# A nanobody against a DUF2922 protein

The target is a DUF2922 domain-containing protein from Bacillales, possibly one domain of a longer chain. Its site combines a helix with neighbouring loops and hydrophobic strand residues.

Target sequence: MAKTLELNFMTETGKVSRLAIDNPKEPIDQAVVKQSMEQIIASNAFHSPNGNYTAVESARVIERNVTDYEIV

Starting nanobody (VHH) sequence: EVQLVESGGGLVQPGGSLRLSCAASGRTLDDYNVAWFRQAPGQEREFVAGILSYLGIPLYADSVRGRFTNSRDNSKNTLYLQMNSLRAEDTAVYYCAAVDPTGNIRDRRNGPADYWGQGTLVTVSS

Backbone model:
Amino acid sequence: MAKTLELNFMTETGKVSRLAIDNPKEPIDQAVVKQSMEQIIASNAFHSPNGNYTAVESARVIERNVTDYEIV
Amino acid sequence: EVQLVESGGGLVQPGGSLRLSCAASGRTLDDYNVAWFRQAPGQEREFVAGILSYLGIPLYADSVRGRFTNSRDNSKNTLYLQMNSLRAEDTAVYYCAAVDPTGNIRDRRNGPADYWGQGTLVTVSS
């Protein structure tokens, strides 16, 4: 099962920017995720067309599951 | 307990390159955020580069971004710092640090959960 951790940040223009992490470590530790996002903001590690990241907006895990059915 | 040993320091001319290594023992570095700090004579210890291990994201101080690259080899339990385009102001003792995953890798203070190496000297001199 493939999982993606989506990290959403507020930016200087007020728009949201997303950073996606494939195959995140499990179990997801919310405190570690939040602290890591805050350090990304403080470092200005990522730049976007909307400016630097300014705040944590949200995070979520997306898991894709497929069930195939035989149609006869 | 984590023990950290830095190596690879030396004398280099401006514009040159060095690669530092930080070998860890006791625990895997994968369980920790990792960082390089440096301290020049008469200066406070400053953050150089690190890796937010939980997310796999490298961070750099503005003064080294584009010139230094940090990386980690989990099979060797070793952290690396590739330093290119070295300048005289890069002269310092370089320290490797391991930080609890919730800890701030940019914090220059020694916390109870932080582990430090003894340092390796880099001298950039013409």

On the target, the helix presents V32, V33, Q35, S36, Q39, I40, A42 and S43, the strands contribute L7 and I21, and the loops supply K25, P27, D29, A45, F46 and H47. Numbering is sequential along each chain and follows no antibody scheme.

Every structure and outcome here is computed, and none is measured. In each round, a script makes replacements in the baseline, the best design so far.

## Round 1: L55Y+N104S

Binder L55, in CDR2, rests against target L7 and S36, while binder N104, in CDR3, touches target Q39. Relative to the baseline, L55Y+N104S makes the predicted interaction much weaker.

No reliable pose emerges. Tyrosine may be too bulky for the space between strand and helix, although N104S could also contribute.

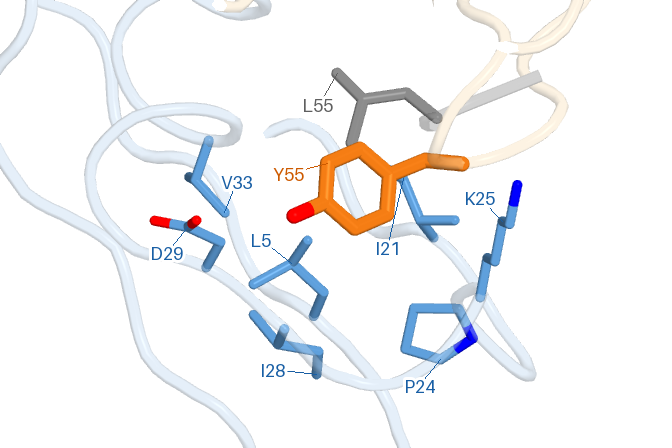
L55Y is shown near target L5, I21, P24 and V33, with the old side chain gray, the new one orange and target residues blue. The close-ups each come from a single predicted structure, whose polar contacts are dashed; the text follows the consensus of the predictions, so the two can differ.

## Round 2: Y54F+L55Q+L59F+N104R

Binder Y54 lies against target K25, D29, V32 and V33 and hydrogen-bonds to the backbone of P27 and D29. Binder L55 meets target L7 and S36, L59 meets target Q39 and S43, and N104 meets target Q39. The change seems to do little to predicted binding, and the baseline stays.

The pose shifts. F54 contacts only the helix, but Q55 bonds to the backbone of target K25. F59 reaches target A45 and F46, R104 grazes target A42, and binder D62 and R65 bond to target H47. These gains plausibly offset the lost tyrosine bonds.

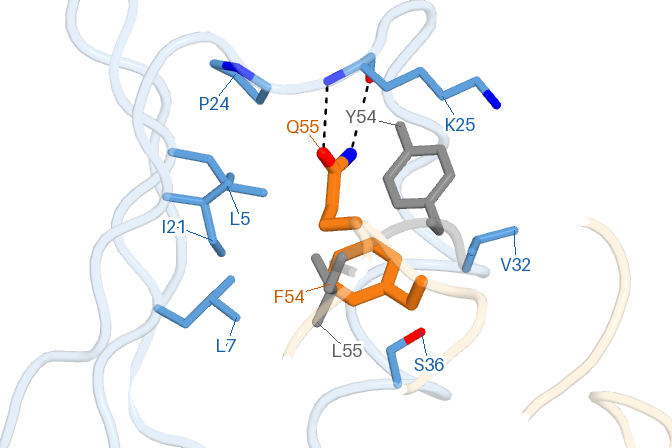
Y54F+L55Q is shown with target L5, I21, K25, V32 and S36.

## Round 3: L52I+Y54I+L55I+I105L

Binder L52 covers target S36, Q39 and I40, Y54 bridges the target's helix and K25 loop, and L55 touches target L7 and S36. The backbone of binder I105 bonds to target Q39. It seems that this set, placed in the baseline, is unfavorable to predicted binding.

The binder's placement becomes uncertain. Isoleucine keeps CDR2 hydrophobic, so side-chain shape or tyrosine's hydrogen bonding may be what is missing.

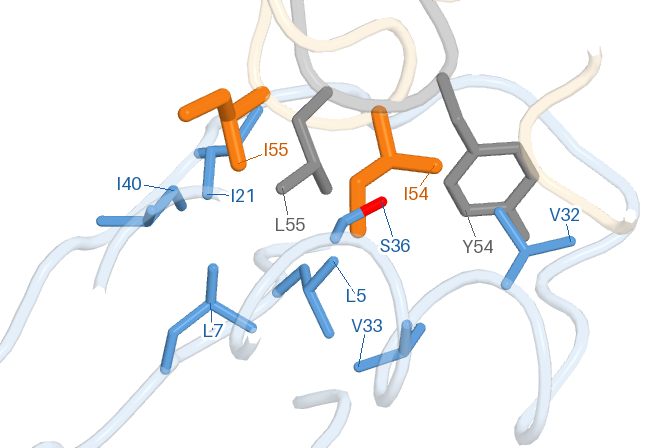
Y54I+L55I is shown with target L7, I21, V32, V33 and S36.

## Round 4: I57L+D100S+N104D+R106I

Binder I57 contacts target I21 and F46. In CDR3, D100 has no steady partner, N104 touches target Q39 and R106 touches target S43. Relative to the baseline, these replacements make the modelled interaction stronger, and all are carried forward.

L57 sits against target I40 and F46, and D104 hydrogen-bonds to target Q39. I106 bonds to that glutamine through its backbone and also covers target A42 and S43. A closer fit along the helix may outweigh the losses, which include binder D30's salt bridge to target K25, but no single replacement can be credited.

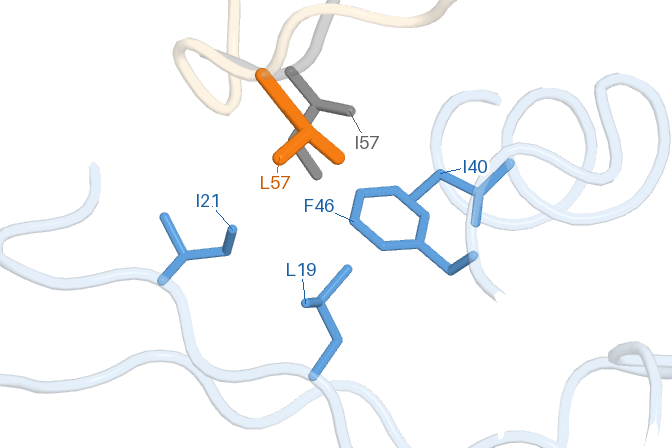
I57L is shown with target L19, I21, I40 and F46.

## Round 5: L52F+Y54K

Binder L52 lies on target S36, Q39 and I40, and Y54 on target K25, D29, V32 and V33. The L52F+Y54K change seems to hurt predicted binding badly.

No dependable arrangement is found. Phenylalanine may crowd the helix, while lysine exchanges a flat ring for a positive charge near target K25.

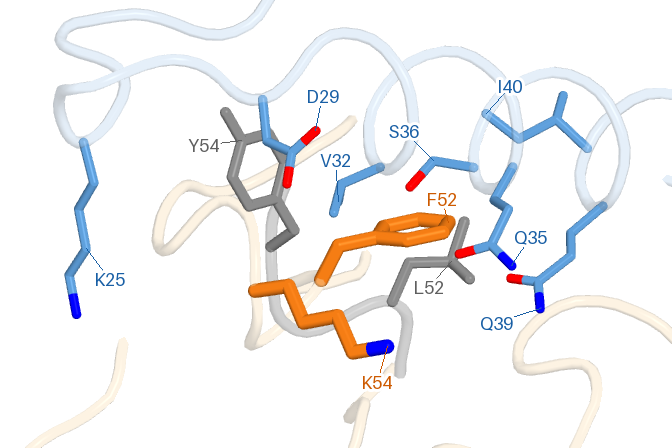
L52F+Y54K is shown with target K25, D29, V32, S36 and I40.

## Round 6: I105L+N110G

Binder I105 bonds to target Q39 through its backbone, and N110, also in CDR3, has no lasting target contact. It seems that this pair is favorable to predicted binding, and it joins the baseline.

L105 keeps the backbone bond, G110 makes no steady contact, and binder D104 lets go of target Q39. These contacts do not explain the gain, though glycine might ease the loop's conformation.

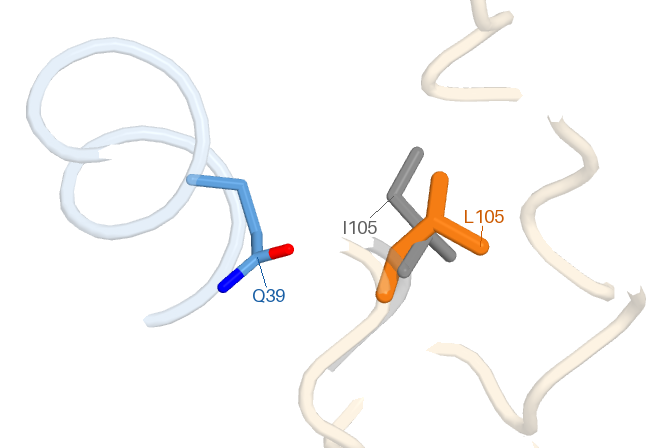
I105L is shown beside target Q39.

## Round 7: L55I+L57A+G103P+L105P

Binder L55 now touches target I21 and S36, and L57 touches target I21, I40 and F46. The backbones of binder G103 and L105 bond to target Q35 and Q39, respectively. Relative to the baseline, the set makes the computed interaction far weaker.

The pose is unresolved. Alanine removes hydrophobic surface, and proline restricts the backbone and lacks an amide hydrogen, so both loops may suffer.

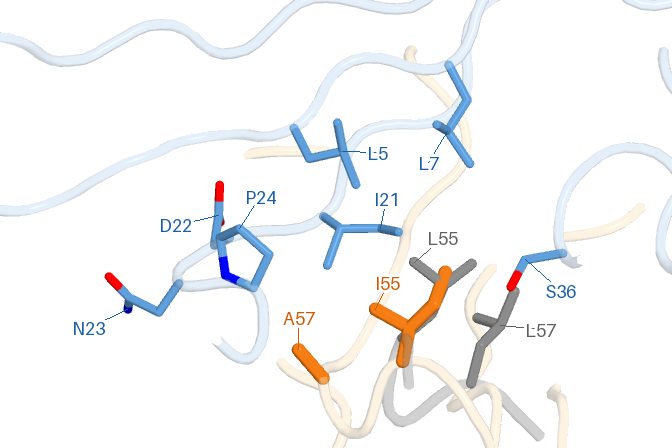
L55I+L57A is shown with target L5, L7, I21 and S36.

## Round 8: Y54Q+L55N

Binder Y54 spans the target's K25 loop and helical valines, beside L55 on target I21 and S36. The Y54Q+L55N change seems to hurt modelled binding severely.

The variant cannot be placed with confidence. Polar amides are probably poor substitutes for the ring and leucine that together cover this largely nonpolar patch.

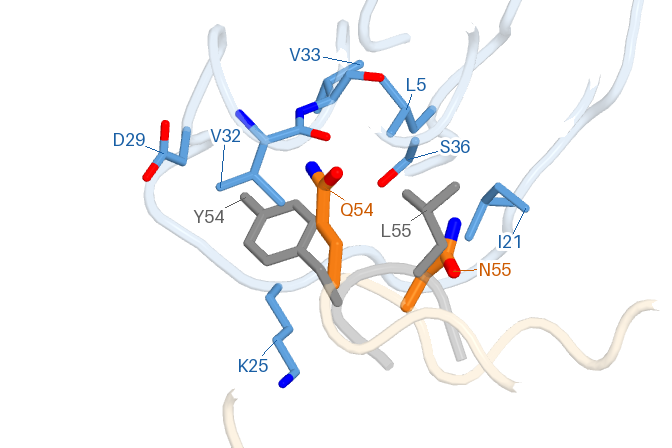
Y54Q+L55N is laid onto the earlier design's pose, near target I21, K25, V32, V33 and S36.

## Round 9: L52Q+L59F+G103W+D104L

Binder L52 contacts target S36, Q39 and I40, and L59 contacts target A45. Binder G103 and D104 both bond to target Q35. It seems that this combination is highly unfavorable to predicted binding.

Q52 hydrogen-bonds to target S36 but leaves Q39 and I40. W103 and L104 give up target Q35 and only brush Q39, and binder Y54 loses part of its hold on the target loop. F59 adds contact with target F46, apparently too little to compensate.

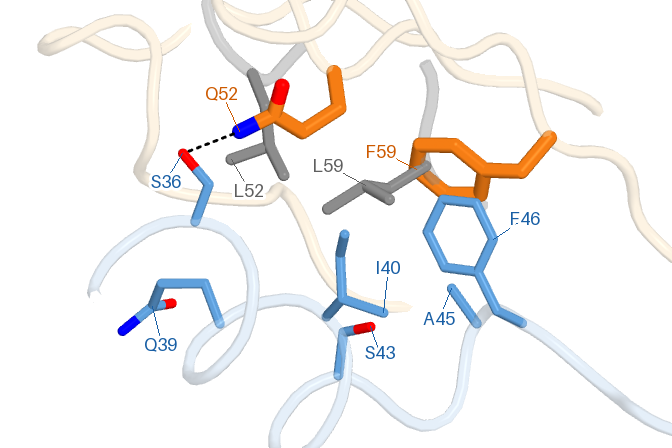
L52Q+L59F is shown with target S36, Q39, I40, A45 and F46.

## Round 10: P101R+I106V

Binder P101 rests on target V32, and I106 on target Q39, A42 and S43. Relative to the baseline, P101R+I106V makes the predicted interaction weaker.

R101 still touches target V32. V106 keeps the backbone bond to target Q39 but no longer packs against it. A salt bridge from binder D31 to target K25 disappears, as does Y54's bond to target P27. Either valine's shorter reach or the loss of proline's rigidity could be responsible.

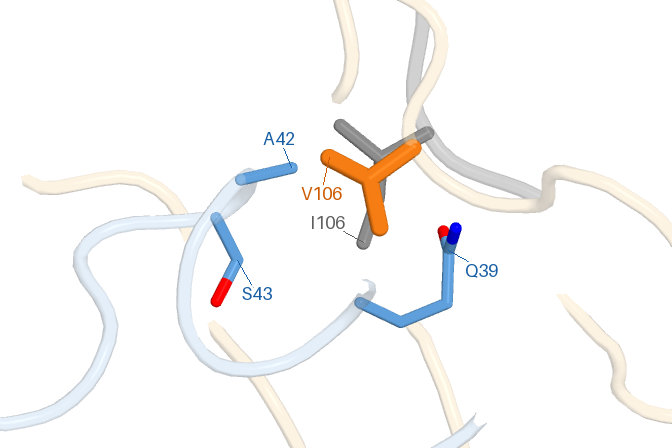
I106V is shown with target Q39, A42 and S43.

## Round 11: T28D+V99S

Neither binder T28, in CDR1, nor V99, in CDR3, touches the target consistently. The T28D+V99S change seems to help predicted binding, and both replacements are kept.

The new residues also lack steady contacts. Binder framework residues F47 and D62 gain packing against target S43 and H47, respectively, while binder D31 loses its salt bridge. An indirect effect on loop shape or binding angle is possible, but the cause remains unclear.

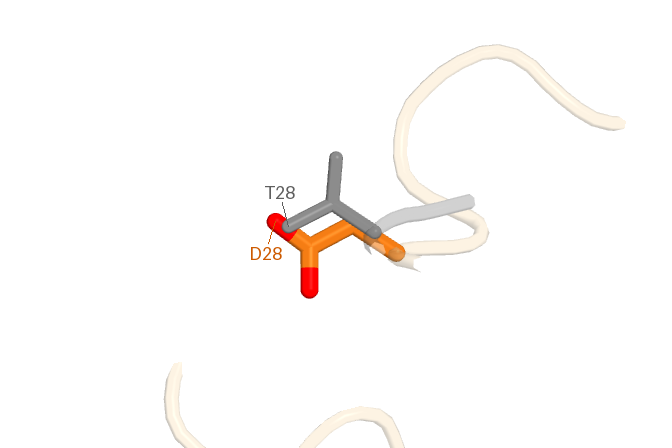
T28D is shown with no target residue close enough to be drawn.

## Round 12: L52S+Y54D

Binder L52 covers the target helix around I40, and Y54 lies between target D29 and the helical valines. It seems that L52S+Y54D, placed in the baseline, is very unfavorable to computed binding.

No trustworthy pose results. Both replacements remove packing surface, and aspartate may also be repelled by target D29.

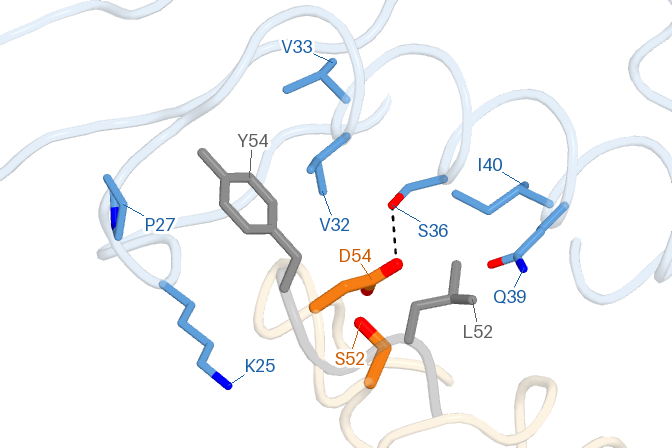
L52S+Y54D is shown with target K25, P27, V32, S36 and I40.

## Round 13: D104N+I106R

Binder D104 bonds to target Q35, while I106 touches target A42 and S43 and bonds to Q39. Relative to the baseline, restoring these two starting residues makes the predicted interaction much weaker.

The binding geometry becomes uncertain. Arginine may suit this end of the helix less well than compact isoleucine. The starting design accommodates both residues, however, so their effect probably depends on the surrounding sequence.

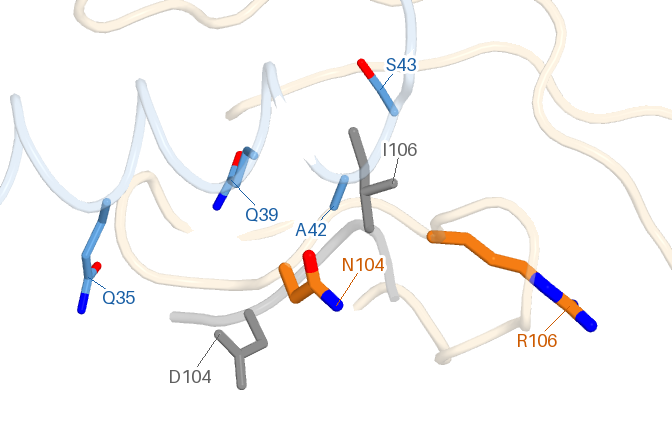
D104N+I106R is shown with target Q35, Q39, A42 and S43.

## Round 14: L52F+Y54K+L59A+L105V

Binder L52 and Y54 cover the target's helix and adjoining loop, L59 touches target A45 and F46, and the L105 backbone bonds to target Q39. The change seems to hurt predicted binding greatly.

No clear pose forms. L52F+Y54K is already damaging in round 5 and may suffice here, leaving the effects of L59A and L105V unknown.

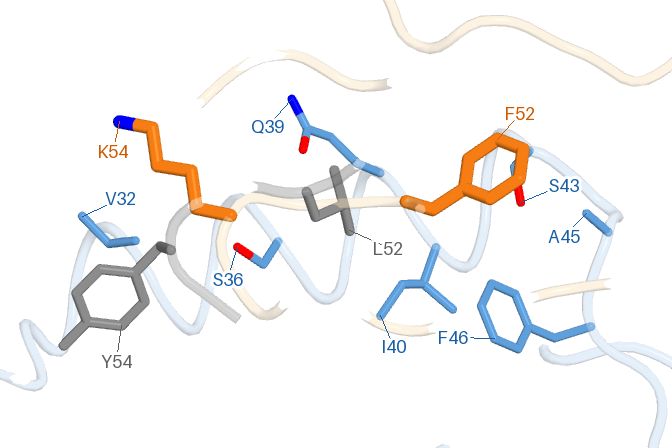
L52F+Y54K is shown with target V32, S36, Q39 and I40.

## Round 15: S53P+L55R+L59Y+L105Y

Binder S53 grazes target K25, L55 meets target I21 and S36, L59 meets target A45 and F46, and L105 bonds to target Q39. It seems that this set is strongly unfavorable to modelled binding.

The new contacts cannot be assigned reliably. Arginine brings charge to a hydrophobic strand, proline may distort CDR2, and the tyrosines need extra room, any of which could matter.

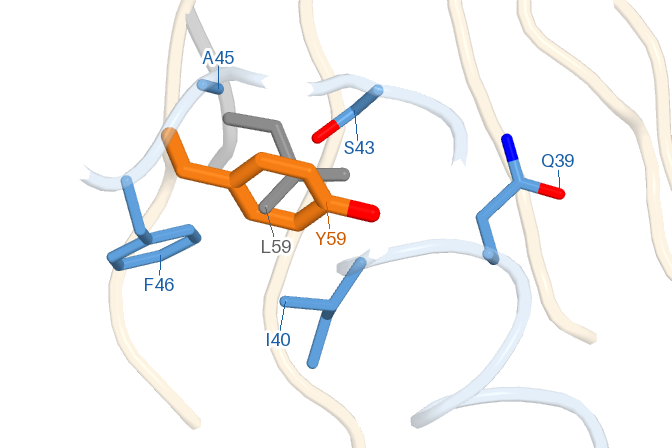
L59Y is shown with target Q39, I40, S43, A45 and F46.

## Round 16: S53R+Y54F+L59N+T102Y

Binder S53 lightly touches target K25, and Y54 bonds to the nearby target backbone. Binder L59 rests on target A45 and F46, and T102 on target V32. Relative to the baseline, these replacements make the expected interaction far weaker.

The complex is poorly defined. Y54F removes the hydrogen-bonding hydroxyl, a loss tolerated in round 2. Here it may go uncompensated, alongside positive charge near target K25 and a polar group against F46.

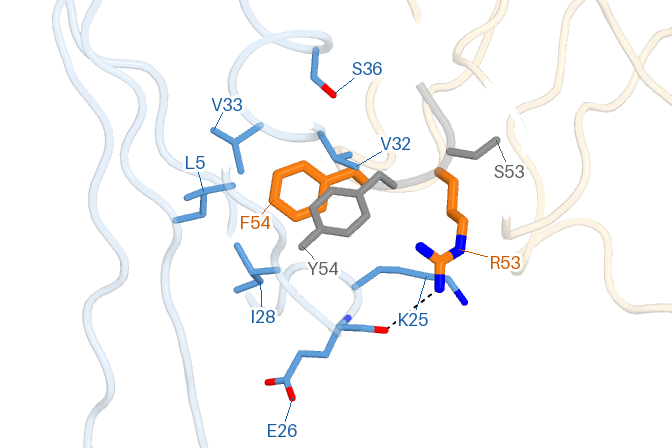
S53R+Y54F is shown with target K25, E26, I28, V32 and V33.

## Round 17: Y54D+L57V+G103N+R108Y

Binder Y54 bridges the target's loop and helix, and L57 contacts target I21, I40 and F46. Binder G103 bonds to target Q35, and R108 skims target I41 and A42. The change seems to hurt computed binding substantially.

No convincing pose is obtained. Shortening both CDR2 side chains probably uncovers hydrophobic target surface, although the CDR3 replacements may contribute.

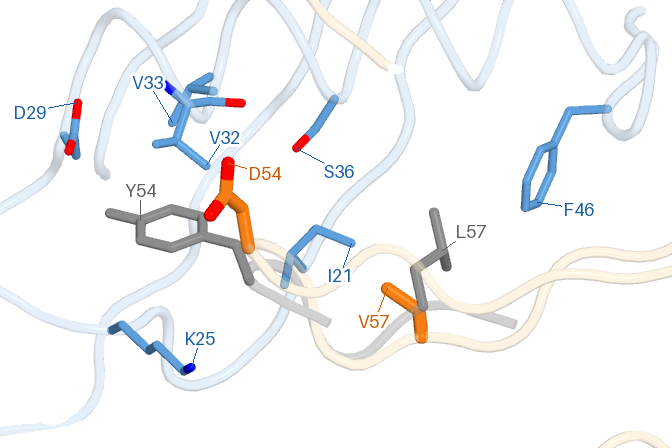
Y54D+L57V is laid onto the earlier design's pose, near target I21, K25, D29, V32 and F46.

## Round 18: G103S+D104N

Binder G103, through its backbone, and D104 both hydrogen-bond to target Q35. It seems that G103S+D104N is largely inconsequential for predicted binding, and it is not adopted.

S103 preserves the backbone bond, while N104 switches to target Q39, so one polar contact apparently substitutes for another. This tolerance points toward I106R as the likelier source of harm in round 13.

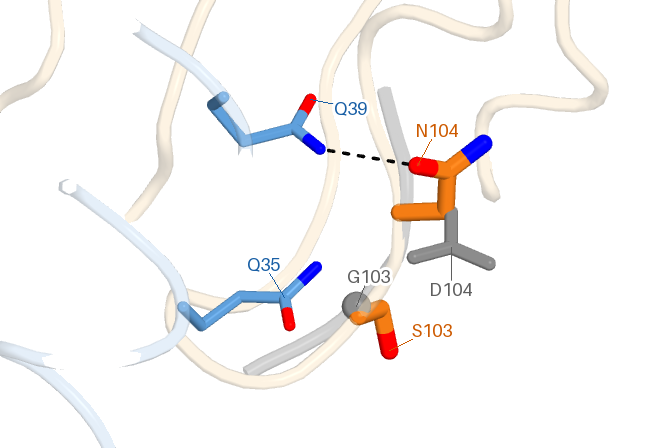
G103S+D104N is shown with target Q35 and Q39.

## Round 19: S53G+Y54R+P58L+L59N

Binder S53 and P58 make glancing contact with target K25 and F46, respectively. Binder Y54 lies on the target's loop and helical valines, and L59 on target A45 and F46. Relative to the baseline, the set makes the predicted interaction much weaker.

The binder has no well-supported placement. Adding glycine and removing proline may loosen CDR2, while arginine and asparagine probably cover the nonpolar surfaces poorly.

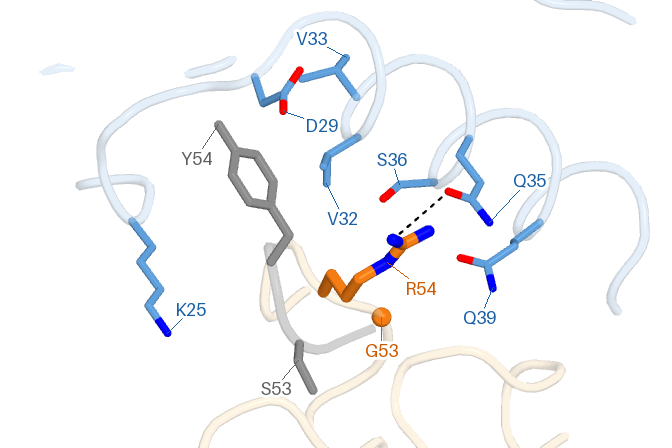
S53G+Y54R is shown with target K25, D29, V32, V33 and S36.

## The resulting design

The best design is the baseline from round 11, carrying T28D+I57L+V99S+D100S+N104D+I105L+R106I+N110G. Its predicted binding is far better than that of the starting design, and its interface is modelled with moderate confidence.

Final sequence: EVQLVESGGGLVQPGGSLRLSCAASGRDLDDYNVAWFRQAPGQEREFVAGILSYLGLPLYADSVRGRFTNSRDNSKNTLYLQMNSLRAEDTAVYYCAASSPTGDLIDRRGGPADYWGQGTLVTVSS

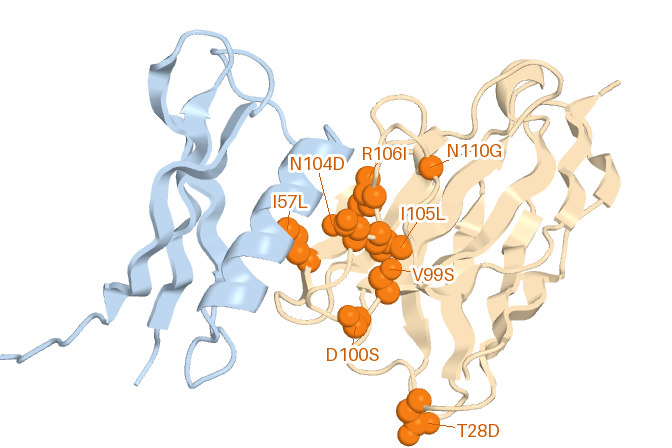
The whole final complex is shown with the target pale blue, the binder pale orange and side chains that differ from the start as orange spheres.

## What this target wants from a binder

The predictions favor a hydrophobic CDR2 with well-matched shapes. Binder Y54 supplies a ring for target V32 and V33 and a hydroxyl for the backbone of target P27 and D29. Leucines at binder positions 52, 55, 57 and 59 cover target I21, S36, I40, A45 and F46.

In CDR3, they favor backbone hydrogen bonds from positions 103, 105 and 106 to target Q35 and Q39, with a small residue at 103, a short polar one at 104, and isoleucine at 106 against target A42 and S43. Binder P101 and T102 rest on target V32, while framework F47, D62 and R65 meet target S43, H47 and A45. Positions without steady contacts can also improve the prediction.

The predictions disfavor combinations that put charge at binder 54 or 55, replace L52, shrink L57, or return arginine to 106. Because every round changes several residues, these preferences are inferences from combinations.